Side-chain replacements in a minibinder against an Enterococcus N-acetyltransferase

Target sequence: MAFVEEKNRFIAMNDAQEVMGEITYSPAGEHLWIIDHTQVNDQFRGQKVGNQLVEHLASEARNRKKKILPLCPFAKKITENDFENYQDILH

Starting binder sequence: MKKKKYRRIFVEIEEKEAIETLKELLNKFGIKLSKEIIEKVKTKDIFERPFSEDLKLVMVREEGRIYIIVKYWEEQ

Backbone model:
């Protein structure tokens, strides 16, 4: 699985370059990314694509010194369920 | 059948302009700005207000500014 950055979003792709899902954020000032949408294409459900999208966005946020505010339901659930992994950057 | 596509309008505004900007944004979707939303803009740092399964308002106050996200879904 590879990740491609577009303006304010990351796209997960498989080895056949099919889009598996996406995660979208809204930059609120210089230090906060609001996670506003997470979507996994139906044919790739059950492969932890959404988890990996959140994880990738969090990694990029850390590298750029951003905090994250997960407002979409999926990202909120993921970060709550694995709080220790995300607590350093949660808003 | 095609799935609906996620869209958003994202704006950064000063607090003093938030009510007028919200009024204009919601009018584009045929929605009248309510007293409930006005009160939440004045008192909350974060709130979400769904209007339908295809339309939701999000507000975040951060560093003295207000960030509005209008989330909507439309058929392709």
């Amino acid at each position: 699985m590879a990740f491609v950055e577009e303006k304010n979003r990351f796209i997960a792709m498989n080895d056949a370059q099919e889009v598996m899902g996406e995660i979208t954020y809204s930059p609120a000032g210089e230090h906060l990314w609001i996670i506003d949408h997470t979507q996994v294409n139906d044919q790739f459900r059950g492969q932890k694509v959404g988890n990996q999208l959140v994880e990738h966005l969090a990694s990029e946020a850390r590298n750029r010194k951003k905090k994250i505010l997960p407002l979409c339901p999926f990202a909120k659930k993921i970060t709550e369920n694995d709080f220790e992994n995300y607590q350093d950057i949660l808003h | 059948m095609k799935k609906k596509k996620y869209r958003r309008i994202f704006v950064e505004i000063e607090e003093k302009e938030a009510i007028e900007t919200l009024k204009e944004l919601l009018n584009k979707f045929g929605i009248k700005l309510s007293k409930e939303i006005i009160e939440k803009v004045k008192t909350k740092d974060i709130f979400e207000r769904p209007f339908s399964e295809d339309l939701k308002l999000v507000m975040v106050r951060e560093e003295g500014r207000i960030y509005i996200i209008v989330k909507y879904w439309e058929e392709q």

The site lay across the target's strands, including Tyr25 to Pro27, Leu32, Ile34, Asp36, His37 and Leu69, and took in nearby loops. The 76-residue binder met it with four strands of its own. On the first, Tyr6 and Arg8 engaged target Asp36, while Phe10 rested on target Ser26 and Pro27. Binder Ile46 and Val60, on the second and third, lay against target Leu69. The fourth contributed Tyr67, Ile69, Lys71 and Trp73.

All structures and changes in binding described here were computed, and none was checked by experiment. Each mutant was made from the running best, initially the starting binder, and compared with it.

Mutant 1. Lys3 to Met with Ile69 to Gly gave a much poorer binder in the prediction. Binder Lys3, in a loop, had made no lasting contact, whereas Ile69 on the fourth strand had packed against target Ser26 and Ile34. The mutant could not be placed reliably on the target. Glycine removes that packing and tends to weaken strands, making it the likelier cause, though the replacements were not separated.

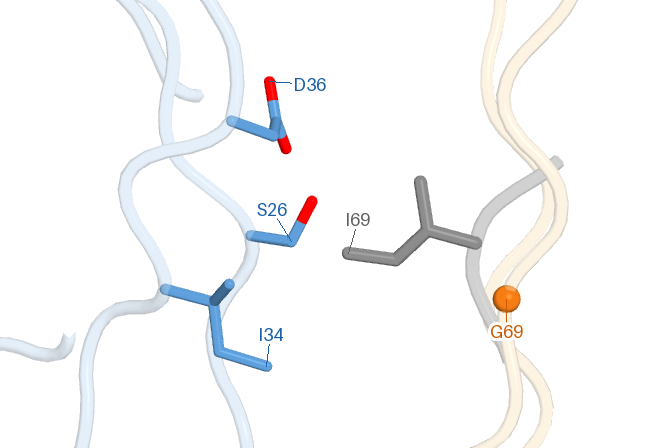
Binder Ile69 to Gly near target Ser26, Ile34 and Asp36, with the old side chain in gray, the new in orange and target residues in blue. Throughout, dashed lines are the polar contacts of just the one model drawn; the text goes by what most predictions agree on, which may be fewer bonds.

Mutant 2. The calculations indicated that Glu48 to Leu with Glu62 to Lys strongly disfavored complex formation. On the second strand, Glu48 had grazed target Leu71 and Lys76, and leucine grazed only Leu71. On the third, lysine kept Glu62's packing on target Leu32 but merely leaned on target His91, where glutamate had formed a hydrogen bond. Removing two negative charges and adding a positive one may have suited this surface poorly.

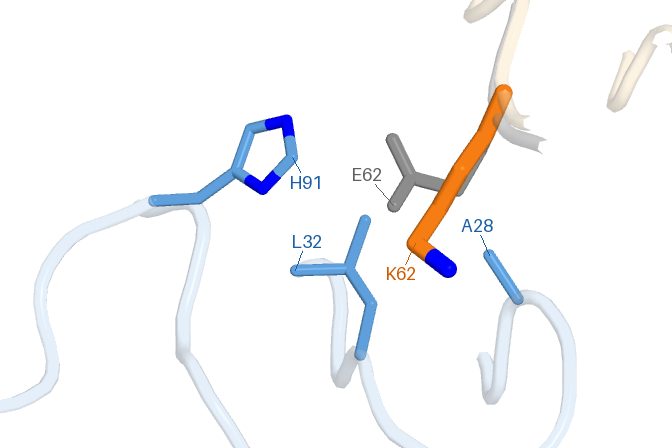
Binder Glu62 to Lys with target Ala28, Leu32 and His91.

Mutant 3. With Glu48 to Arg and Glu63 to Ala, predicted affinity came out about even with the running best. Arg48 gained a hydrogen bond to the backbone of target Leu71 but brought its positive charge close to target Lys76, and the effects may have cancelled. Ala63, in a loop, gave up only a faint contact with target His31. Neither replacement was kept.

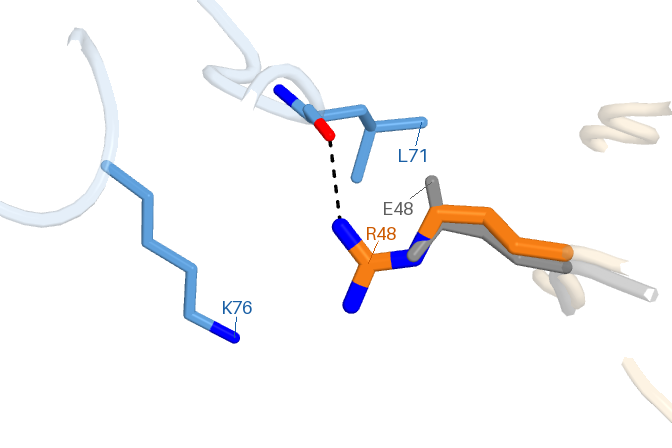
Binder Glu48 to Arg beside target Leu71 and Lys76.

Mutant 4. Tyr6 to Trp with Ile46 to Asn was flagged for a large predicted loss of affinity. Tyr6 had hydrogen-bonded to target Asp36 and packed on target His37, while Ile46 had covered target Leu69. No dependable model of the new complex emerged. Tryptophan lacks tyrosine's hydroxyl, and polar asparagine is a poor partner for leucine, so either could have been responsible.

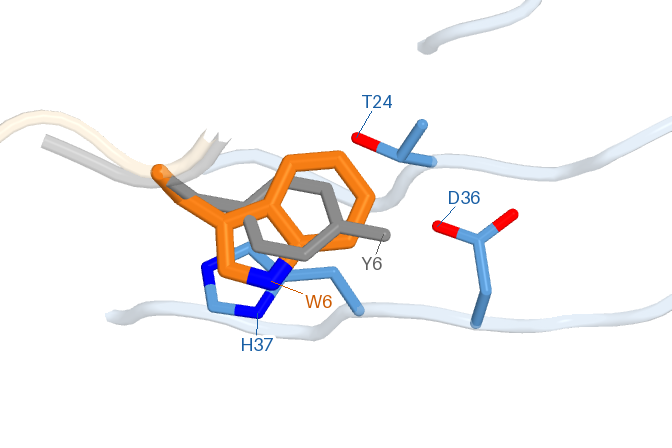
Binder Tyr6 to Trp, laid onto the earlier design's pose, with target Thr24, Asp36 and His37.

Mutant 5. Lys28 to Glu brought essentially no change in computed affinity. This position lay in the binder's first helix, and neither side chain made steady contact with the target. Even a charge reversal apparently mattered little away from the interface, and lysine stayed.

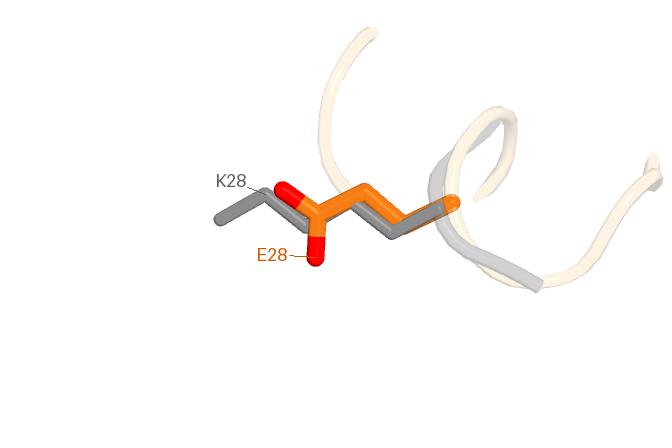
Binder Lys28 to Glu, with no target residue close enough to draw.

Mutant 6. For Glu62 to Val with Ile69 to Leu, predicted affinity improved. Val62 gave up the hydrogen bond to target His91 and only brushed target Ala28 and Leu32. Binder Leu69 packed on target Asp36, where isoleucine had packed on target Ser26 and Ile34, and binder Phe10 gained contact with target Ala28. Valine favors strands and suits nonpolar neighbors, but the contacts did not clearly explain the gain or assign it to either replacement. Both entered the running best.

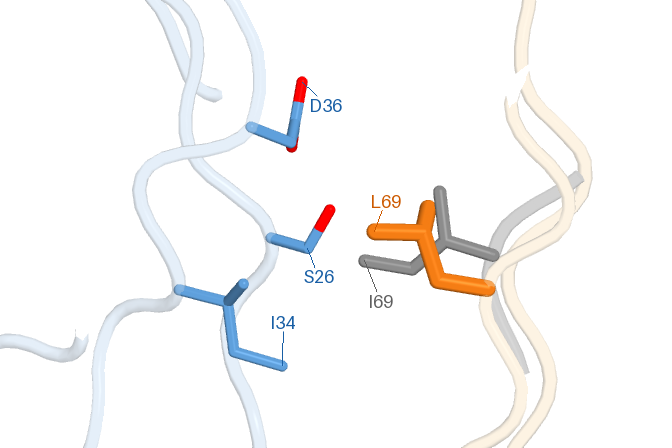
Binder Ile69 to Leu with target Ser26, Ile34 and Asp36.

Mutant 7. Tyr6 to Phe was predicted to impair binding severely. The ring still packed on target His37 and also lay against target Asp36, but the hydrogen bond to that aspartate was gone. Since the two side chains differ only by a hydroxyl, this bond was probably valuable.

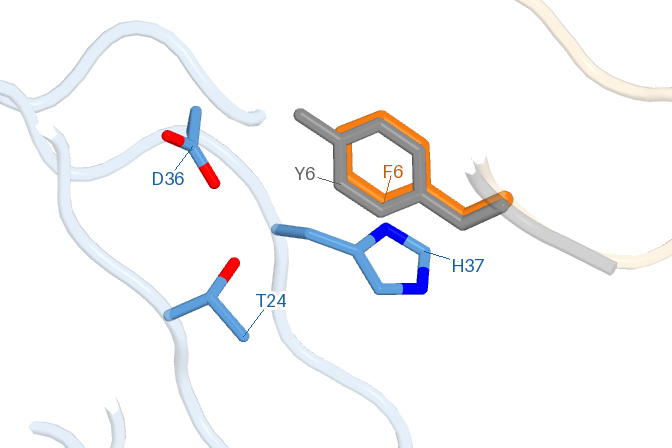
Binder Tyr6 to Phe near target Thr24, Asp36 and His37.

Mutant 8. In the calculations, Leu69 to Phe weighed heavily against complex formation. Leucine had packed on target Asp36, and the larger ring also reached target Ser26, Ile34 and Leu71. Binder Val62 settled onto target Leu32, but binder Phe10 lost target Ala28. The ring may have crowded the interface, a reminder that touching more residues need not mean fitting better.

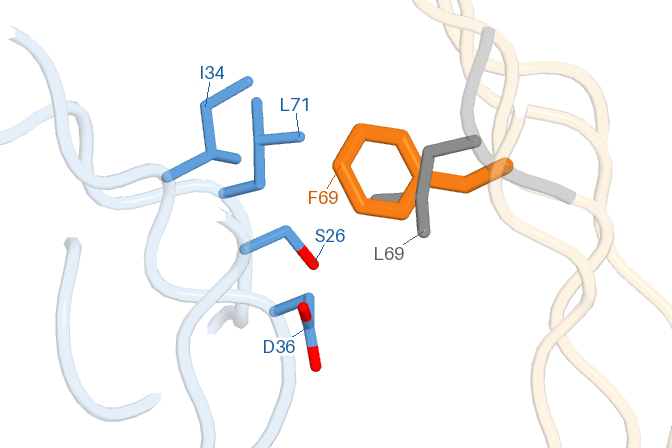
Binder Leu69 to Phe among target Ser26, Ile34, Asp36 and Leu71.

Mutant 9. Val60 to Thr with Trp73 to Tyr fell far behind the running best in predicted affinity. Val60 had packed on target Ile34 and Leu69, and threonine kept only Ile34. Tyr73 packed on and hydrogen-bonded to target His37, which tryptophan had only skimmed in the running best. A hydroxyl at position 60, beside two hydrophobic side chains, was a plausible cost, although it was never tested alone.

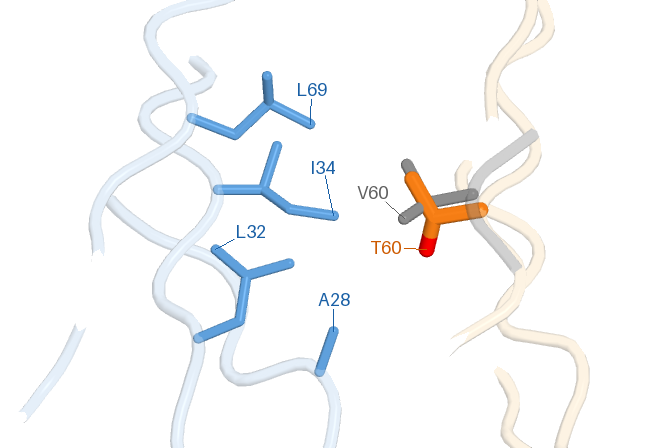
Binder Val60 to Thr with target Ala28, Leu32, Ile34 and Leu69.

Mutant 10. Arg8 to Met pointed to a steep drop in modelled affinity. Arginine had formed a salt bridge with target Asp36 and hydrogen bonds to target Ser26 and the backbone of target Tyr25. Methionine, long but uncharged, only grazed Ser26 and Asp36. Binder Leu69 picked up target Ile34, while binder Phe10 lost target Ala28. Losing the polar network was the most likely cause.

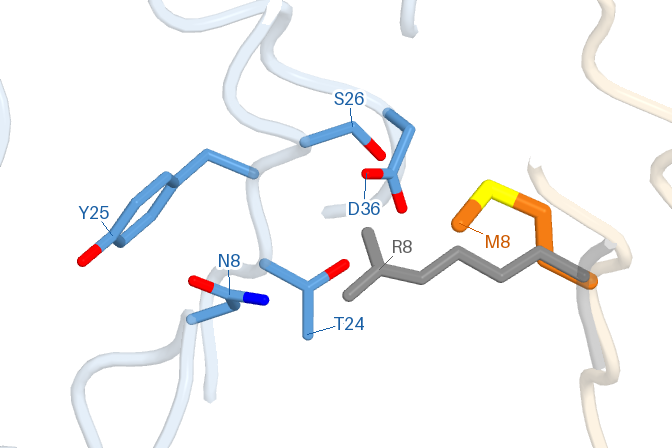
Binder Arg8 to Met with target Asn8, Thr24, Tyr25, Ser26 and Asp36.

Mutant 11. Tyr67 to Phe yielded a gain in computed affinity. Tyrosine had packed on target Ala28 and hydrogen-bonded to the backbone of target Gly29. Phenylalanine packed on both, and binder Val62 now rested on target Leu32. A polar group must shed water to bind, so this hydroxyl may have cost more than its bond repaid. Phe67 was carried forward.

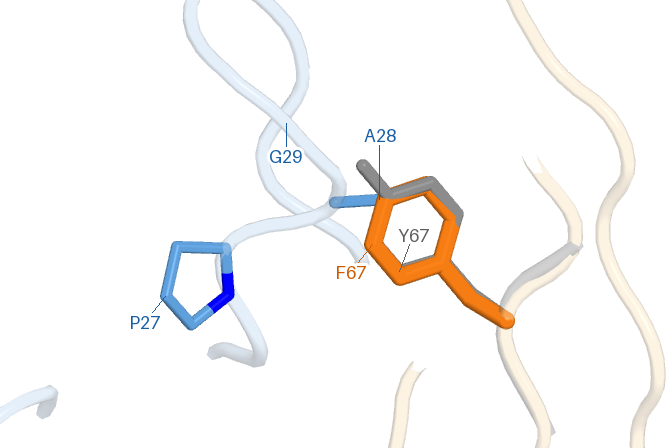
Binder Tyr67 to Phe beside target Pro27, Ala28 and Gly29.

Mutant 12. When Tyr6 to Phe was made in the new running best, predicted affinity worsened sharply. The ring again kept its packing on target Asp36 and His37 without the hydrogen bond, and binder Leu69 lost its packing on Asp36. Removing a hydroxyl thus had opposite effects at positions 6 and 67, perhaps because only Tyr6 had a charged partner.

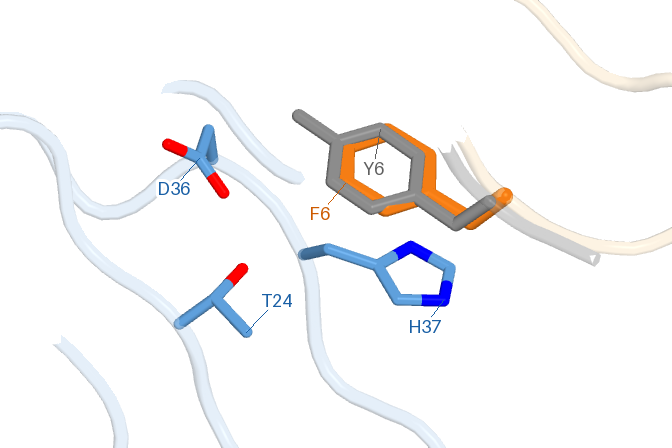
Binder Tyr6 to Phe with target Thr24, Asp36 and His37.

Mutant 13. Arg8 to Gln was expected to make a far weaker binder. Glutamine preserved the hydrogen bond to target Ser26, but neither the bond to the backbone of target Tyr25 nor the salt bridge with target Asp36. Binder Phe10 also lost target Ile34, and binder Phe67 lost target Gly29. Polarity without positive charge appeared insufficient here.

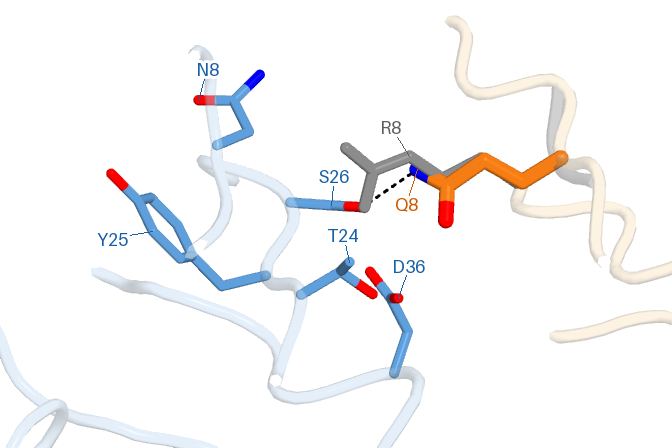
Binder Arg8 to Gln near target Asn8, Thr24, Tyr25, Ser26 and Asp36.

Mutant 14. Phe10 to Tyr with Glu63 to Arg was calculated to disfavor the complex strongly. Phe10 had packed on target Ser26, Pro27, Ala28 and Ile34. Tyrosine kept the first two and hydrogen-bonded to the backbone of target Pro27 and Ala28. Arg63 lost glutamate's light touch on target His31, and binder Val62 slipped off target Leu32. Trading nonpolar packing for hydrogen bonds may have hurt, but arginine could have contributed too.

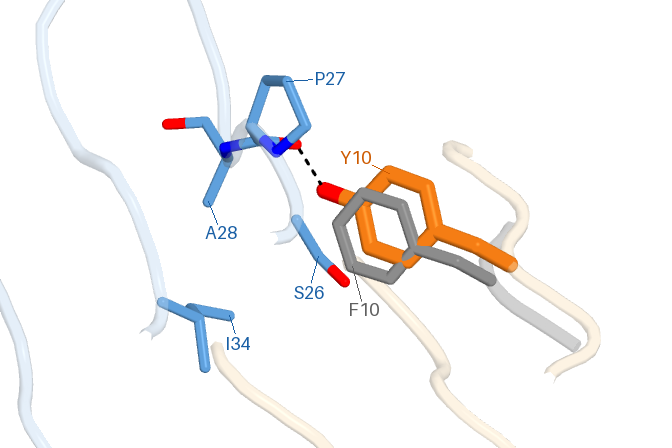
Binder Phe10 to Tyr with target Ser26, Pro27, Ala28 and Ile34.

Mutant 15. Met1 to Asn with Arg8 to Lys came out ahead of the running best in predicted affinity. Neither residue at position 1 made lasting contact. Lys8 retained the salt bridge with target Asp36 and the hydrogen bonds to target Ser26 and the target Tyr25 backbone, while binder Leu69 and Lys71 stopped packing on Asp36. Keeping the charge probably explained why lysine was tolerated, but the contacts did not explain the gain. Both replacements were retained.

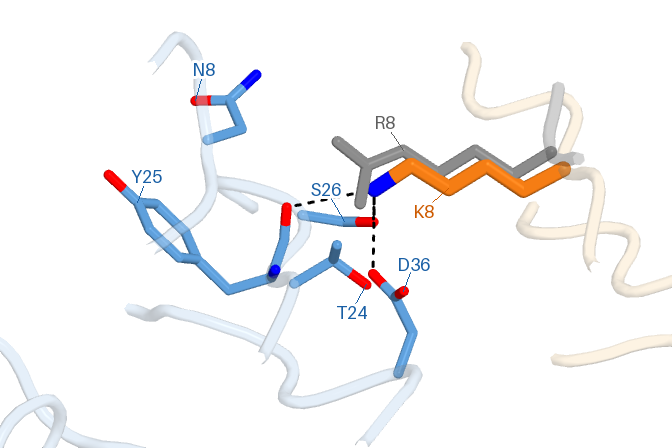
Binder Arg8 to Lys with target Asn8, Thr24, Tyr25, Ser26 and Asp36.

Mutant 16. Glu63 to Asp registered as roughly neutral for predicted affinity. Both acidic side chains only brushed target His31, and binder Lys71 regained packing on target Asp36. Shortening this peripheral loop residue seemed to matter little, so the running best kept glutamate.

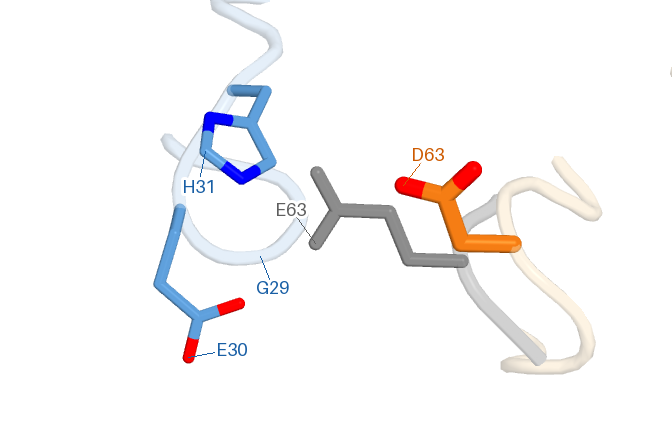
Binder Glu63 to Asp near target Gly29, Glu30 and His31.

Mutant 17. Phe67 to Gln with Leu69 to Phe produced a large loss in computed affinity. Phe67 had covered target Ala28 and Gly29, and binder Leu69 had lightly touched target Ser26, Ile34 and Asp36. The mutant found no trustworthy position on the target. Phe69 had already fared badly alone, so the cost of losing the ring at position 67 remained unknown.

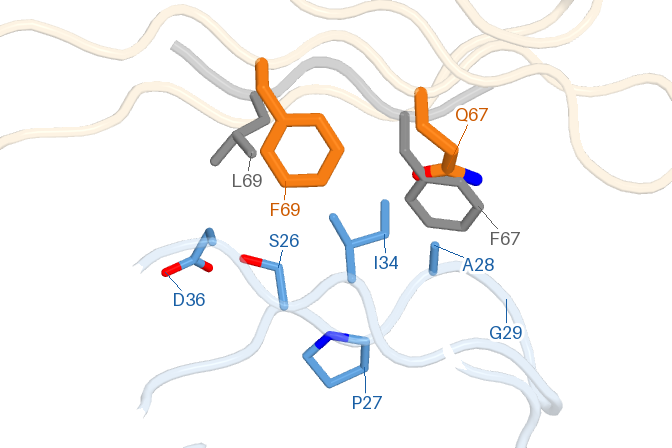
Binder Phe67 to Gln and Leu69 to Phe with target Ser26, Pro27, Ala28, Gly29, Ile34 and Asp36.

Mutant 18. With Val62 to Pro and Glu63 to Arg, modelled affinity declined greatly. Proline still packed on target Leu32, and arginine pressed on target His31, which glutamate had only grazed, so the contacts offered no explanation. Proline lacks a backbone amide hydrogen and may have disturbed the third strand. Arg63, also present in mutant 14, could not be ruled out.

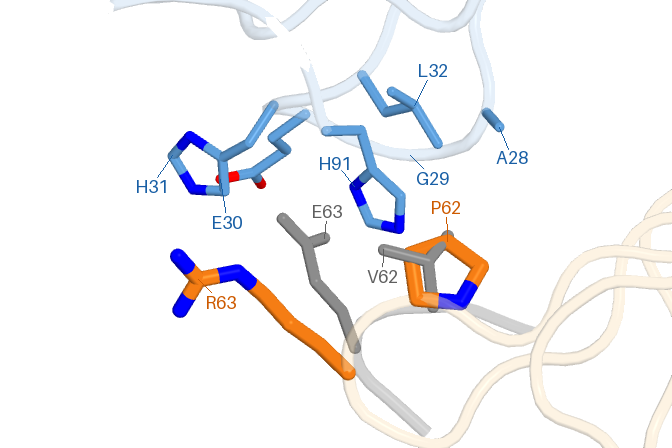
Binder Val62 to Pro and Glu63 to Arg with target Ala28 through Leu32 and His91.

Mutant 19. Tyr6 to Glu gave a weaker binder in the prediction. Glutamate packed on and hydrogen-bonded to target His37 but lost both the packing and the hydrogen bond with target Asp36, whose charge it would tend to repel. Elsewhere, binder Glu48 gained packing on target Leu71, and binder Glu63 reached target Gly29 and bonded to the target His31 backbone. These additions may have softened the loss, which was milder than with phenylalanine.

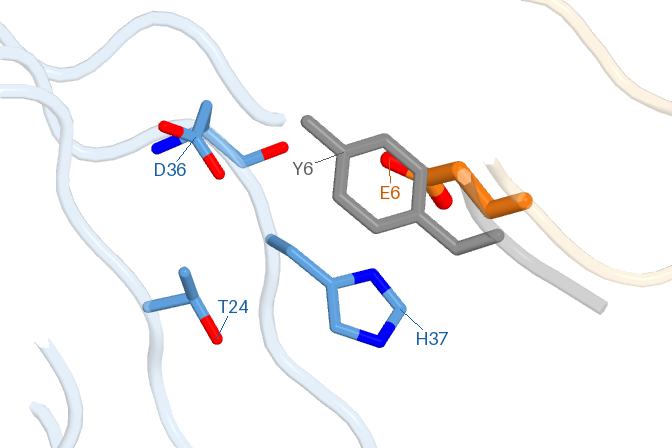
Binder Tyr6 to Glu beside target Thr24, Asp36 and His37.

The best design overall was mutant 15, which carried Met1 to Asn, Arg8 to Lys, Glu62 to Val, Tyr67 to Phe and Ile69 to Leu. It was predicted to bind far better than the starting binder, with a confidently modelled interface.

Final binder sequence: NKKKKYRKIFVEIEEKEAIETLKELLNKFGIKLSKEIIEKVKTKDIFERPFSEDLKLVMVRVEGRIFILVKYWEEQ

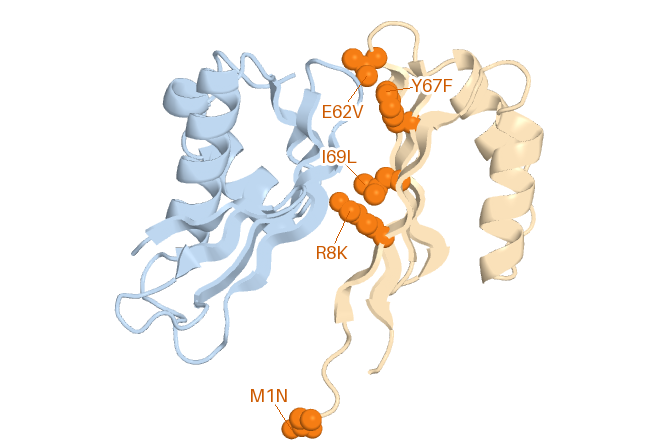
The whole final complex, with the target in pale blue, the binder in pale orange and side chains that differ from the start as orange spheres.

The predictions favored a polar anchor around target Asp36. This called for tyrosine at binder position 6, with its hydroxyl intact, and a positive side chain at position 8, lysine in the best design, that also reached target Tyr25 and Ser26. Binder Lys71 added a hydrogen bond to the Asp36 backbone. The final model also held salt bridges from binder Lys3 to target Asp42 and from binder Glu48 to target Lys76, though neither was tested in isolation.

Beside the anchor, the predictions favored nonpolar packing. Binder Phe10 and Phe67 covered the target from Ser26 to Gly29, with Phe10 also reaching target Ile34. Binder Ile46, Val58, Val60 and Val62 together met target Leu32, Ile34, Leu69 and Leu71, and binder position 69 suited a medium-sized aliphatic residue.

The clearest things to avoid, by these predictions, were losing the hydroxyl at position 6, removing the charge at 8 and placing phenylalanine at 69. Paired replacements also cautioned, less firmly, against polar side chains at 10, 46 and 60, lysine or proline at 62, arginine at 63 and glycine at 69.